# Shaping a nanobody against a BMC domain-containing protein

The target, a BMC domain-containing protein from the Terrabacteria group: MKPQQHALGMIETKGVAGLVAAADAAAKTADVRVTLYEKADAGLVTIYVLGEVAAVKASVDAGGEAARQVGQLLATHVIPRPDASLWNMLEKLMPPE

The starting nanobody binder, numbered sequentially along its chain: QVQLQESGGGLVQAGGSLRLSCAASGRDIIVYSIGWFRQAPGKEREFVTAINAVRGSTNYADSVKGRFTISRDNAKNTAYLQMNSLKPEDTAVYYCAGSRLLEPRSEREWPYWGQGTQVTVSS

A model of the two together, with the target as the first chain:
Amino acid sequence: MKPQQHALGMIETKGVAGLVAAADAAAKTADVRVTLYEKADAGLVTIYVLGEVAAVKASVDAGGEAARQVGQLLATHVIPRPDASLWNMLEKLMPPE
Amino acid sequence: QVQLQESGGGLVQAGGSLRLSCAASGRDIIVYSIGWFRQAPGKEREFVTAINAVRGSTNYADSVKGRFTISRDNAKNTAYLQMNSLKPEDTAVYYCAGSRLLEPRSEREWPYWGQGTQVTVSS
């Protein structure tokens, strides 16, 4: 996948139950890559979803709904065409391309 | 940023067993996929096994299926590789690797690496 043509989805949850539900649902819904980031405090976790815009939107919707039903969904967001500087900041989180 | 340290390598007779440990620090292991790779002298590093982030699904290279088992202990922040029925062909430096990807698909998708531990299997 070429990073400059990817959309970036974000699902932020509080707690492991939300993390598991969101990651599973997002990965199963469309052809996307999923990465995980845990903030050291407060048990906040962010799931990043990468792929084509439509796939990312579908996966974030499904993951967010799954997190809401079993945990505490804090936020979702989709950036359809992230700036190149954002990909540089996320380099360790995403596969190289 | 997670840091990984392997231990438990050594010399063992063919047919024997070893358990390798991969201790993680800096971050919780539950949000990482953990893999084991090995490199024999003069050969390219090869995938051995992985345990995926979150749900902990596992996969194994064909050459080790049925003999090796990967596991993790989230409370100790450590992953393990149980190696049974060892063969001289298993002789290699074993590396623990980590990734934030839920399902890493290739070696380059594992950005975090330990220093390696030597396993030598004598005939």

Every structure and binding outcome here is computed, and nothing is measured.

## R55T and R105N

In the binder's CDR2 loop, Arg55 forms a salt bridge with target Asp24. In CDR3, Arg105 lies against target Arg33 despite their like charges. Which way does binding go after R55T and R105N?

Prediction: Sharply down. The candidate has no reliable modelled placement. Losing the salt bridge may matter, but the swaps cannot be separated.

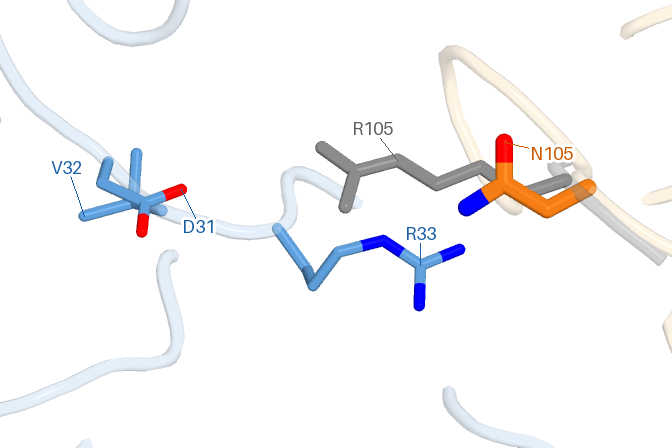
R105N near target Asp31, Val32 and Arg33, with the old side chain gray, the new one orange and target residues blue. In every panel, a dashed line is a polar contact in that particular model; only those that persist from model to model count as bonds in the text.

## L101T and Y112L

In CDR3, binder Leu101 rests against target Thr35 and Pro95, while Tyr112 grazes target Lys92. Does binding rise after L101T and Y112L?

Prediction: No, it falls. No dependable complex emerges. Small, polar threonine may cover this patch less well than leucine.

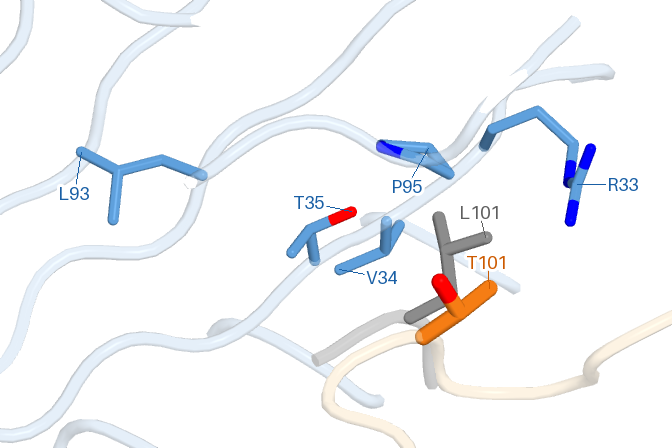
L101T near target Arg33, Thr35 and Pro95.

## L101T and E103Q

L101T returns, now with a swap at binder Glu103, whose backbone hydrogen-bonds to target Arg33. Does this candidate bind less or more avidly than the best design so far?

Prediction: Less avidly. Its placement is again uncertain. The shared threonine is a suspect, though glutamine also removes a negative charge near Arg33.

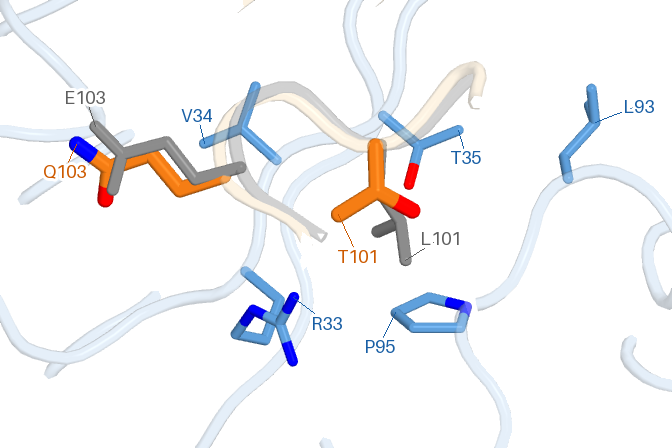
L101T and E103Q near target Arg33, Val34 and Thr35.

## V31F and Y112F

Binder Val31, in CDR1, touches target Leu36 and Glu38, and Tyr112 skims target Lys92. Can V31F with Y112F be regarded as beneficial?

Prediction: No, the pair makes little difference. Phe31 reaches target Leu19, Glu38 and Val45, while Phe112 finds no lasting contact. Binder Asp28 and Val54 lose packing against Glu38 and Leu19 respectively, so gains and losses may cancel.

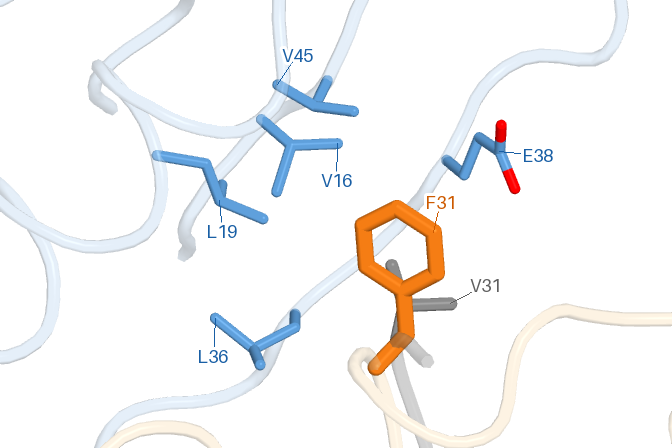
V31F near target Leu19, Leu36, Glu38 and Val45.

## L101Y and Y112F

Binder Leu101 still meets target Thr35 and Pro95, with Tyr112 at the fringe of target Lys92. Is binding up, down or flat after L101Y and Y112F?

Prediction: Up, and both swaps enter the best design so far. Tyr101 lies against target Arg33 and Thr35, and Phe112 settles against Lys92. An aromatic face suits arginine's flat, charged tip, which may explain the gain, although neither swap is tested alone.

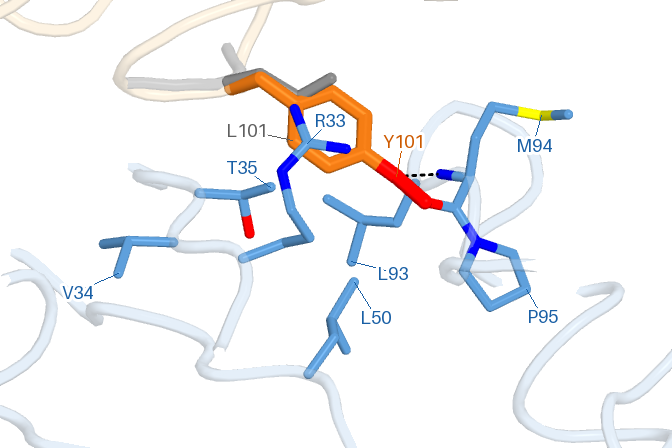
L101Y near target Arg33, Thr35 and Pro95.

## Y101V and L102V

Binder Tyr101 covers target Arg33 and Thr35. Its neighbor Leu102 touches target Val34, and their backbones share a hydrogen bond. Do Y101V and L102V raise binding?

Prediction: No, it drops. Val102 keeps the bond and adds target Leu36, but Val101 touches only target Pro95. Binder Arg27 and Arg55 gain packing on the target, apparently too little to replace the ring.

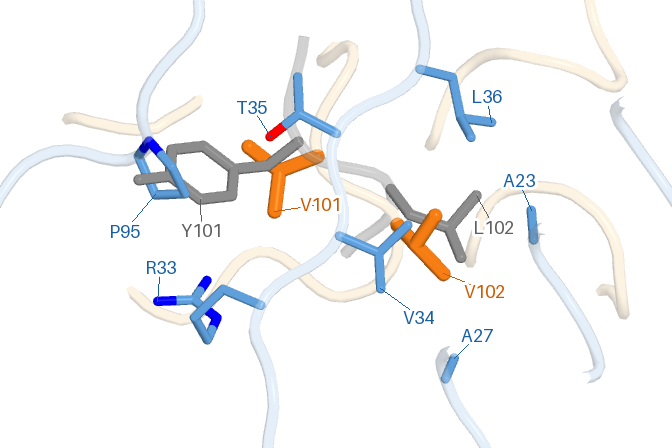
Y101V and L102V near target Arg33, Val34, Leu36 and Pro95.

## V31A and Y101R

Binder Val31 sits against target Leu36 and Glu38, and Tyr101 against target Arg33 and Thr35. With V31A and Y101R, is binding less or more avid?

Prediction: Much less avid. The model cannot place this candidate with confidence. Alanine offers less hydrophobic surface, and arginine brings positive charge toward Arg33, so either could hurt.

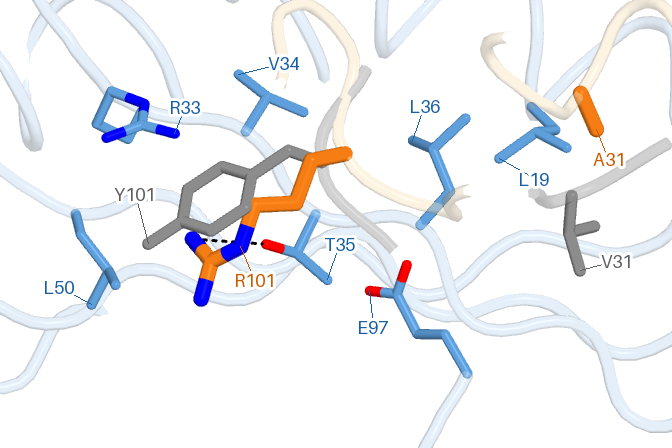
V31A and Y101R near target Arg33, Thr35 and Leu36.

## R105W and F112Y

Binder Arg105 adjoins the like-charged target Arg33, and Phe112 leans on target Lys92. Are R105W and F112Y beneficial?

Prediction: No, they are detrimental. Trp105 keeps contact with Arg33, but Tyr112 has no stable partner. Losing the Lys92 contact may outweigh any relief of repulsion, or tryptophan may simply fit less well.

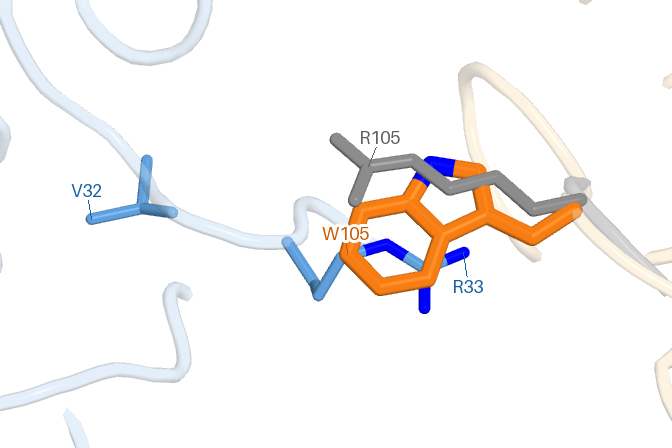
R105W near target Val32 and Arg33.

## L102Q and R108G

Binder Leu102 meets target Val34 through both backbone and side chain, while Arg108, also in CDR3, touches target Glu97. What happens to binding after L102Q and R108G?

Prediction: It goes far down, with no trustworthy arrangement of the complex. Glutamine puts a polar group in hydrophobic surroundings, and glycine may loosen the loop.

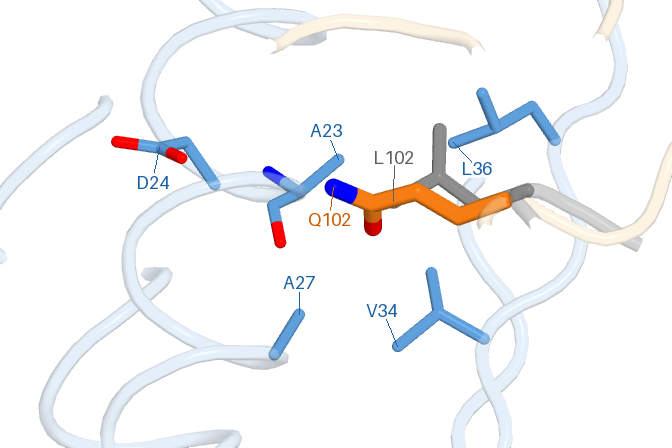
L102Q near target Ala23, Ala27, Val34 and Leu36.

## D28R and P111S

In CDR1, binder Asp28 presses against target Glu38, acid beside acid. In CDR3, Pro111 contacts target Lys92. Does binding rise after D28R and P111S?

Prediction: Yes, it rises, and both swaps carry forward. Arg28 makes a salt bridge and a backbone hydrogen bond with Glu38, while Ser111 only brushes target Pro95. Binder Arg27 and Arg55 gain packing against target Ala40 and Asp24 respectively. Turning repulsion into attraction is the likeliest cause, though the swaps come together.

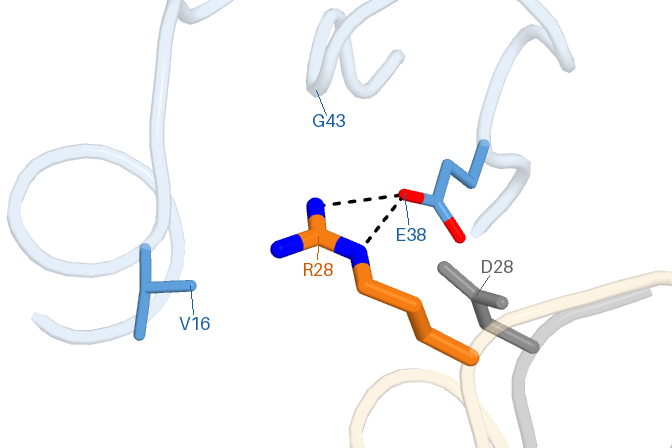
D28R near target Val16, Glu38 and Gly43.

## A53G and R55Y

In CDR2, binder Ala53 grazes target Leu36. Arg55 pairs with target Asp24 but also lies near the positive target Lys28. Do A53G and R55Y make binding less or more avid?

Prediction: Far less avid. Tyr55 hydrogen-bonds to Asp24, and Gly53 makes no steady contact. Binder Tyr101 gains a hydrogen bond to target Leu93's backbone, while Leu102 loses target Ala23. A neutral hydrogen bond probably cannot replace the salt bridge, though glycine's flexibility may contribute.

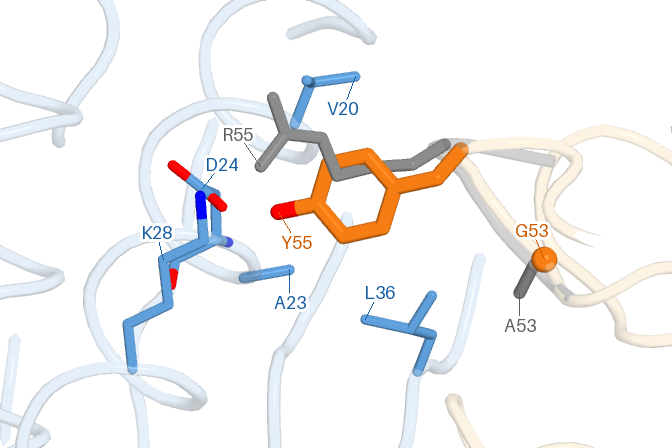
A53G and R55Y near target Asp24, Lys28 and Leu36.

## L102I

Binder Leu102 now nestles against target Ala23 and Val34, with its backbone bonded to Val34. Can L102I be regarded as beneficial?

Prediction: Yes, and it joins the best design so far. Ile102 keeps the bond and touches Val34 and target Leu36. Binder Val54 shifts from target Leu19 to Asp24, against which Arg55 packs less. Isoleucine's branched shape favors an extended backbone and may fit better here. Valine also branches and reaches Leu36, but its companion swap, Y101V, obscures its effect.

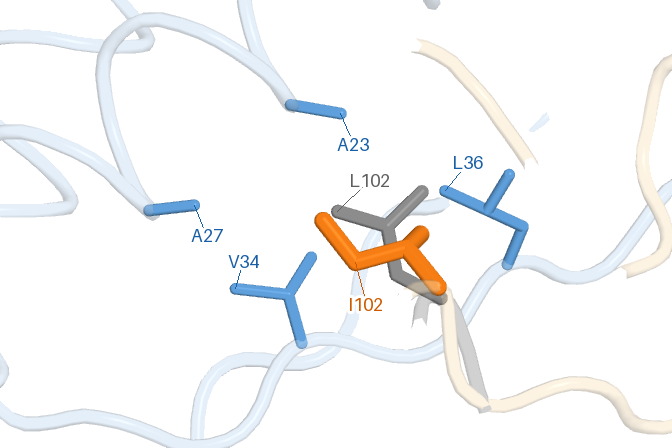
L102I near target Ala23, Ala27, Val34 and Leu36.

## V54Y and R100V

Binder Val54 rests on the target helix at Val20, Ala23 and Asp24. In CDR3, Arg100 lies along target Tyr37 and bonds backbone to backbone with target Leu36. Where does binding go after V54Y and R100V?

Prediction: Steeply down. Tyr54 touches the same residues, and Val100 keeps the backbone bond but trades Tyr37 for target Thr35. Losing Tyr37 plausibly hurts, and the bulkier Tyr54 may crowd the helix.

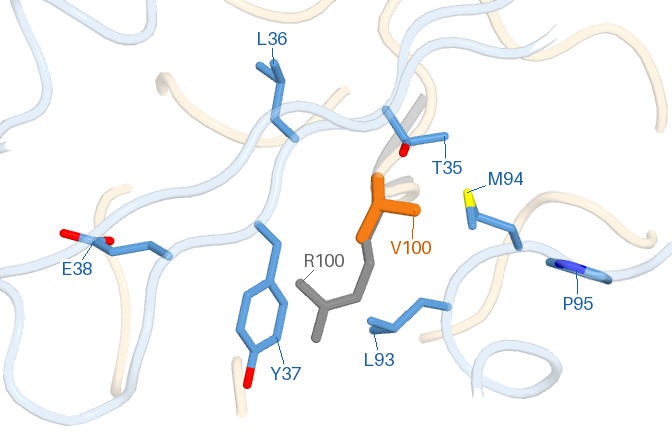
R100V near target Thr35, Leu36 and Tyr37.

## E109W and S111M

In CDR3, binder Glu109 forms a salt bridge with target Arg33, while Ser111 has no regular partner. Do E109W and S111M increase binding?

Prediction: No, it falls a long way, and the candidate's placement is unreliable. Removing the acid that balances Arg33 is a likely cause, though two larger side chains could also disturb the loop.

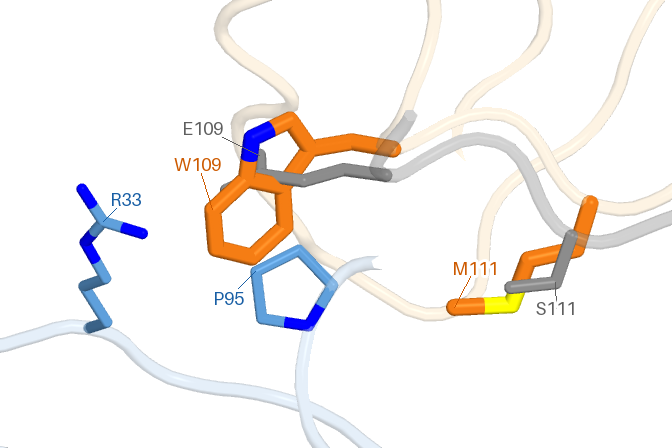
E109W and S111M near target Arg33 and Pro95.

## Y101L and R105N

Binder Tyr101 and Arg105 both flank target Arg33, and Tyr101 also covers target Thr35. Is a candidate with Y101L and R105N less or more avid?

Prediction: Much less avid. Leu101 touches Arg33 and target Pro95, while Asn105 hardly reaches Arg33. Binder Glu103 loses its backbone bond to Arg33, and Arg27 loses target Ala40. Extra packing by binder Arg55 and Glu109 seems unable to offset the looser grip around Arg33.

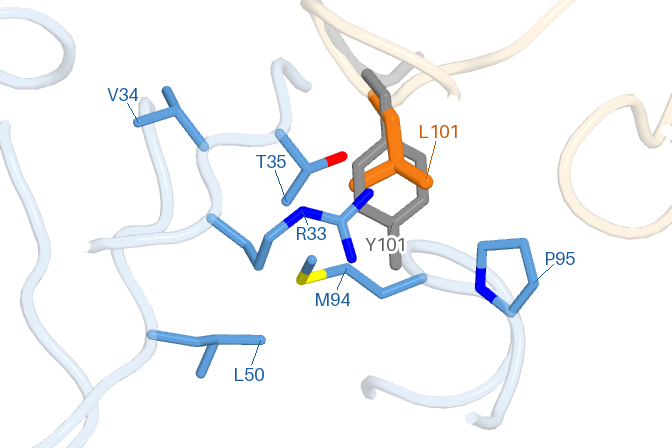
Y101L near target Arg33, Thr35 and Pro95.

## R100L

Binder Arg100 lies beside target Tyr37, its backbone bonded to target Leu36. Is R100L on its own beneficial?

Prediction: No, it is detrimental. Leu100 keeps the bond but touches target Thr35 and Lys92 instead of Tyr37. Valine also loses Tyr37, which suggests that arginine's long reach to that ring matters.

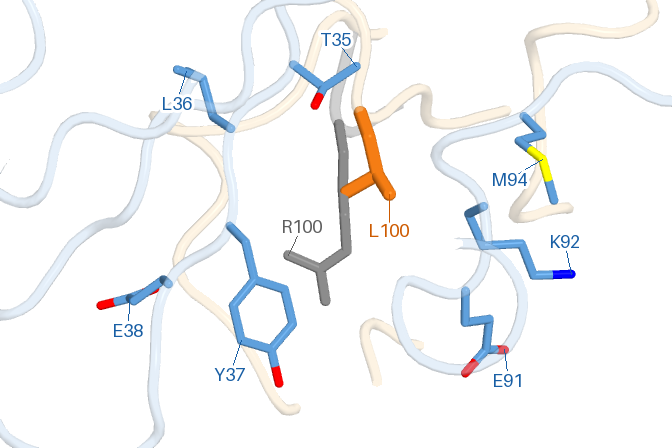
R100L near target Thr35, Leu36, Tyr37 and Lys92.

## R27L

In CDR1, binder Arg27 hydrogen-bonds to the backbone of target Glu38 and touches target Ala40. Is binding up, down or flat after R27L?

Prediction: Down. Leu27 finds no persistent contact, and binder Val31 loses its contact with Glu38. Leucine's side chain cannot donate a hydrogen bond, so the loop probably loses an anchor.

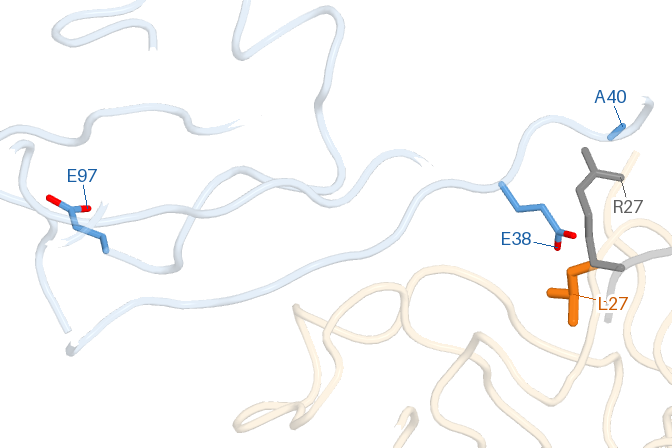
R27L near target Glu38, Ala40 and Glu97.

## What this target wants

The best design overall carries D28R, L101Y, L102I, P111S and Y112F. It is predicted to bind far better than the start, with a confidently modelled interface.

Its sequence: QVQLQESGGGLVQAGGSLRLSCAASGRRIIVYSIGWFRQAPGKEREFVTAINAVRGSTNYADSVKGRFTISRDNAKNTAYLQMNSLKPEDTAVYYCAGSRYIEPRSEREWSFWGQGTQVTVSS

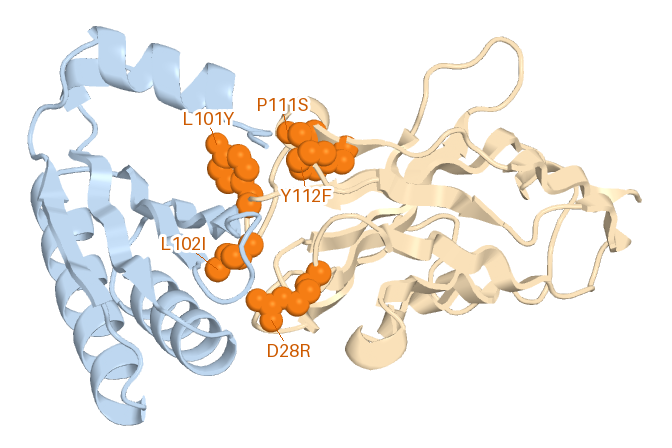
The final complex, with the target pale blue, the binder pale orange and side chains that differ from the start as orange spheres.

The predictions favor a CDR3 that runs along the target strand from Arg33 to Tyr37, with backbone hydrogen bonds from binder positions 100, 102 and 103. Single swaps support arginine at 100, reaching Tyr37, and hydrophobic isoleucine at 102, against Val34 and Leu36. Paired swaps suggest surrounding target Arg33 with an aromatic ring at binder 101 and an acid at 109. Binder Arg105 stays despite its like charge, since no candidate replacing it improves.

In the other loops, the predictions favor arginines at binder 27 and 28 for target Glu38, and at 55 for target Asp24. Binder Ile30, Val31 and Val54 supply hydrophobic contact with target Val16, Leu36 and Val20 respectively.

They argue against leucine at binder 27 or 100. More tentatively, because these changes come in pairs, they disfavor an acid facing target Glu38, small or positive side chains at binder 101, a polar one at 102, and giving up the salt bridges to target Asp24 and Arg33.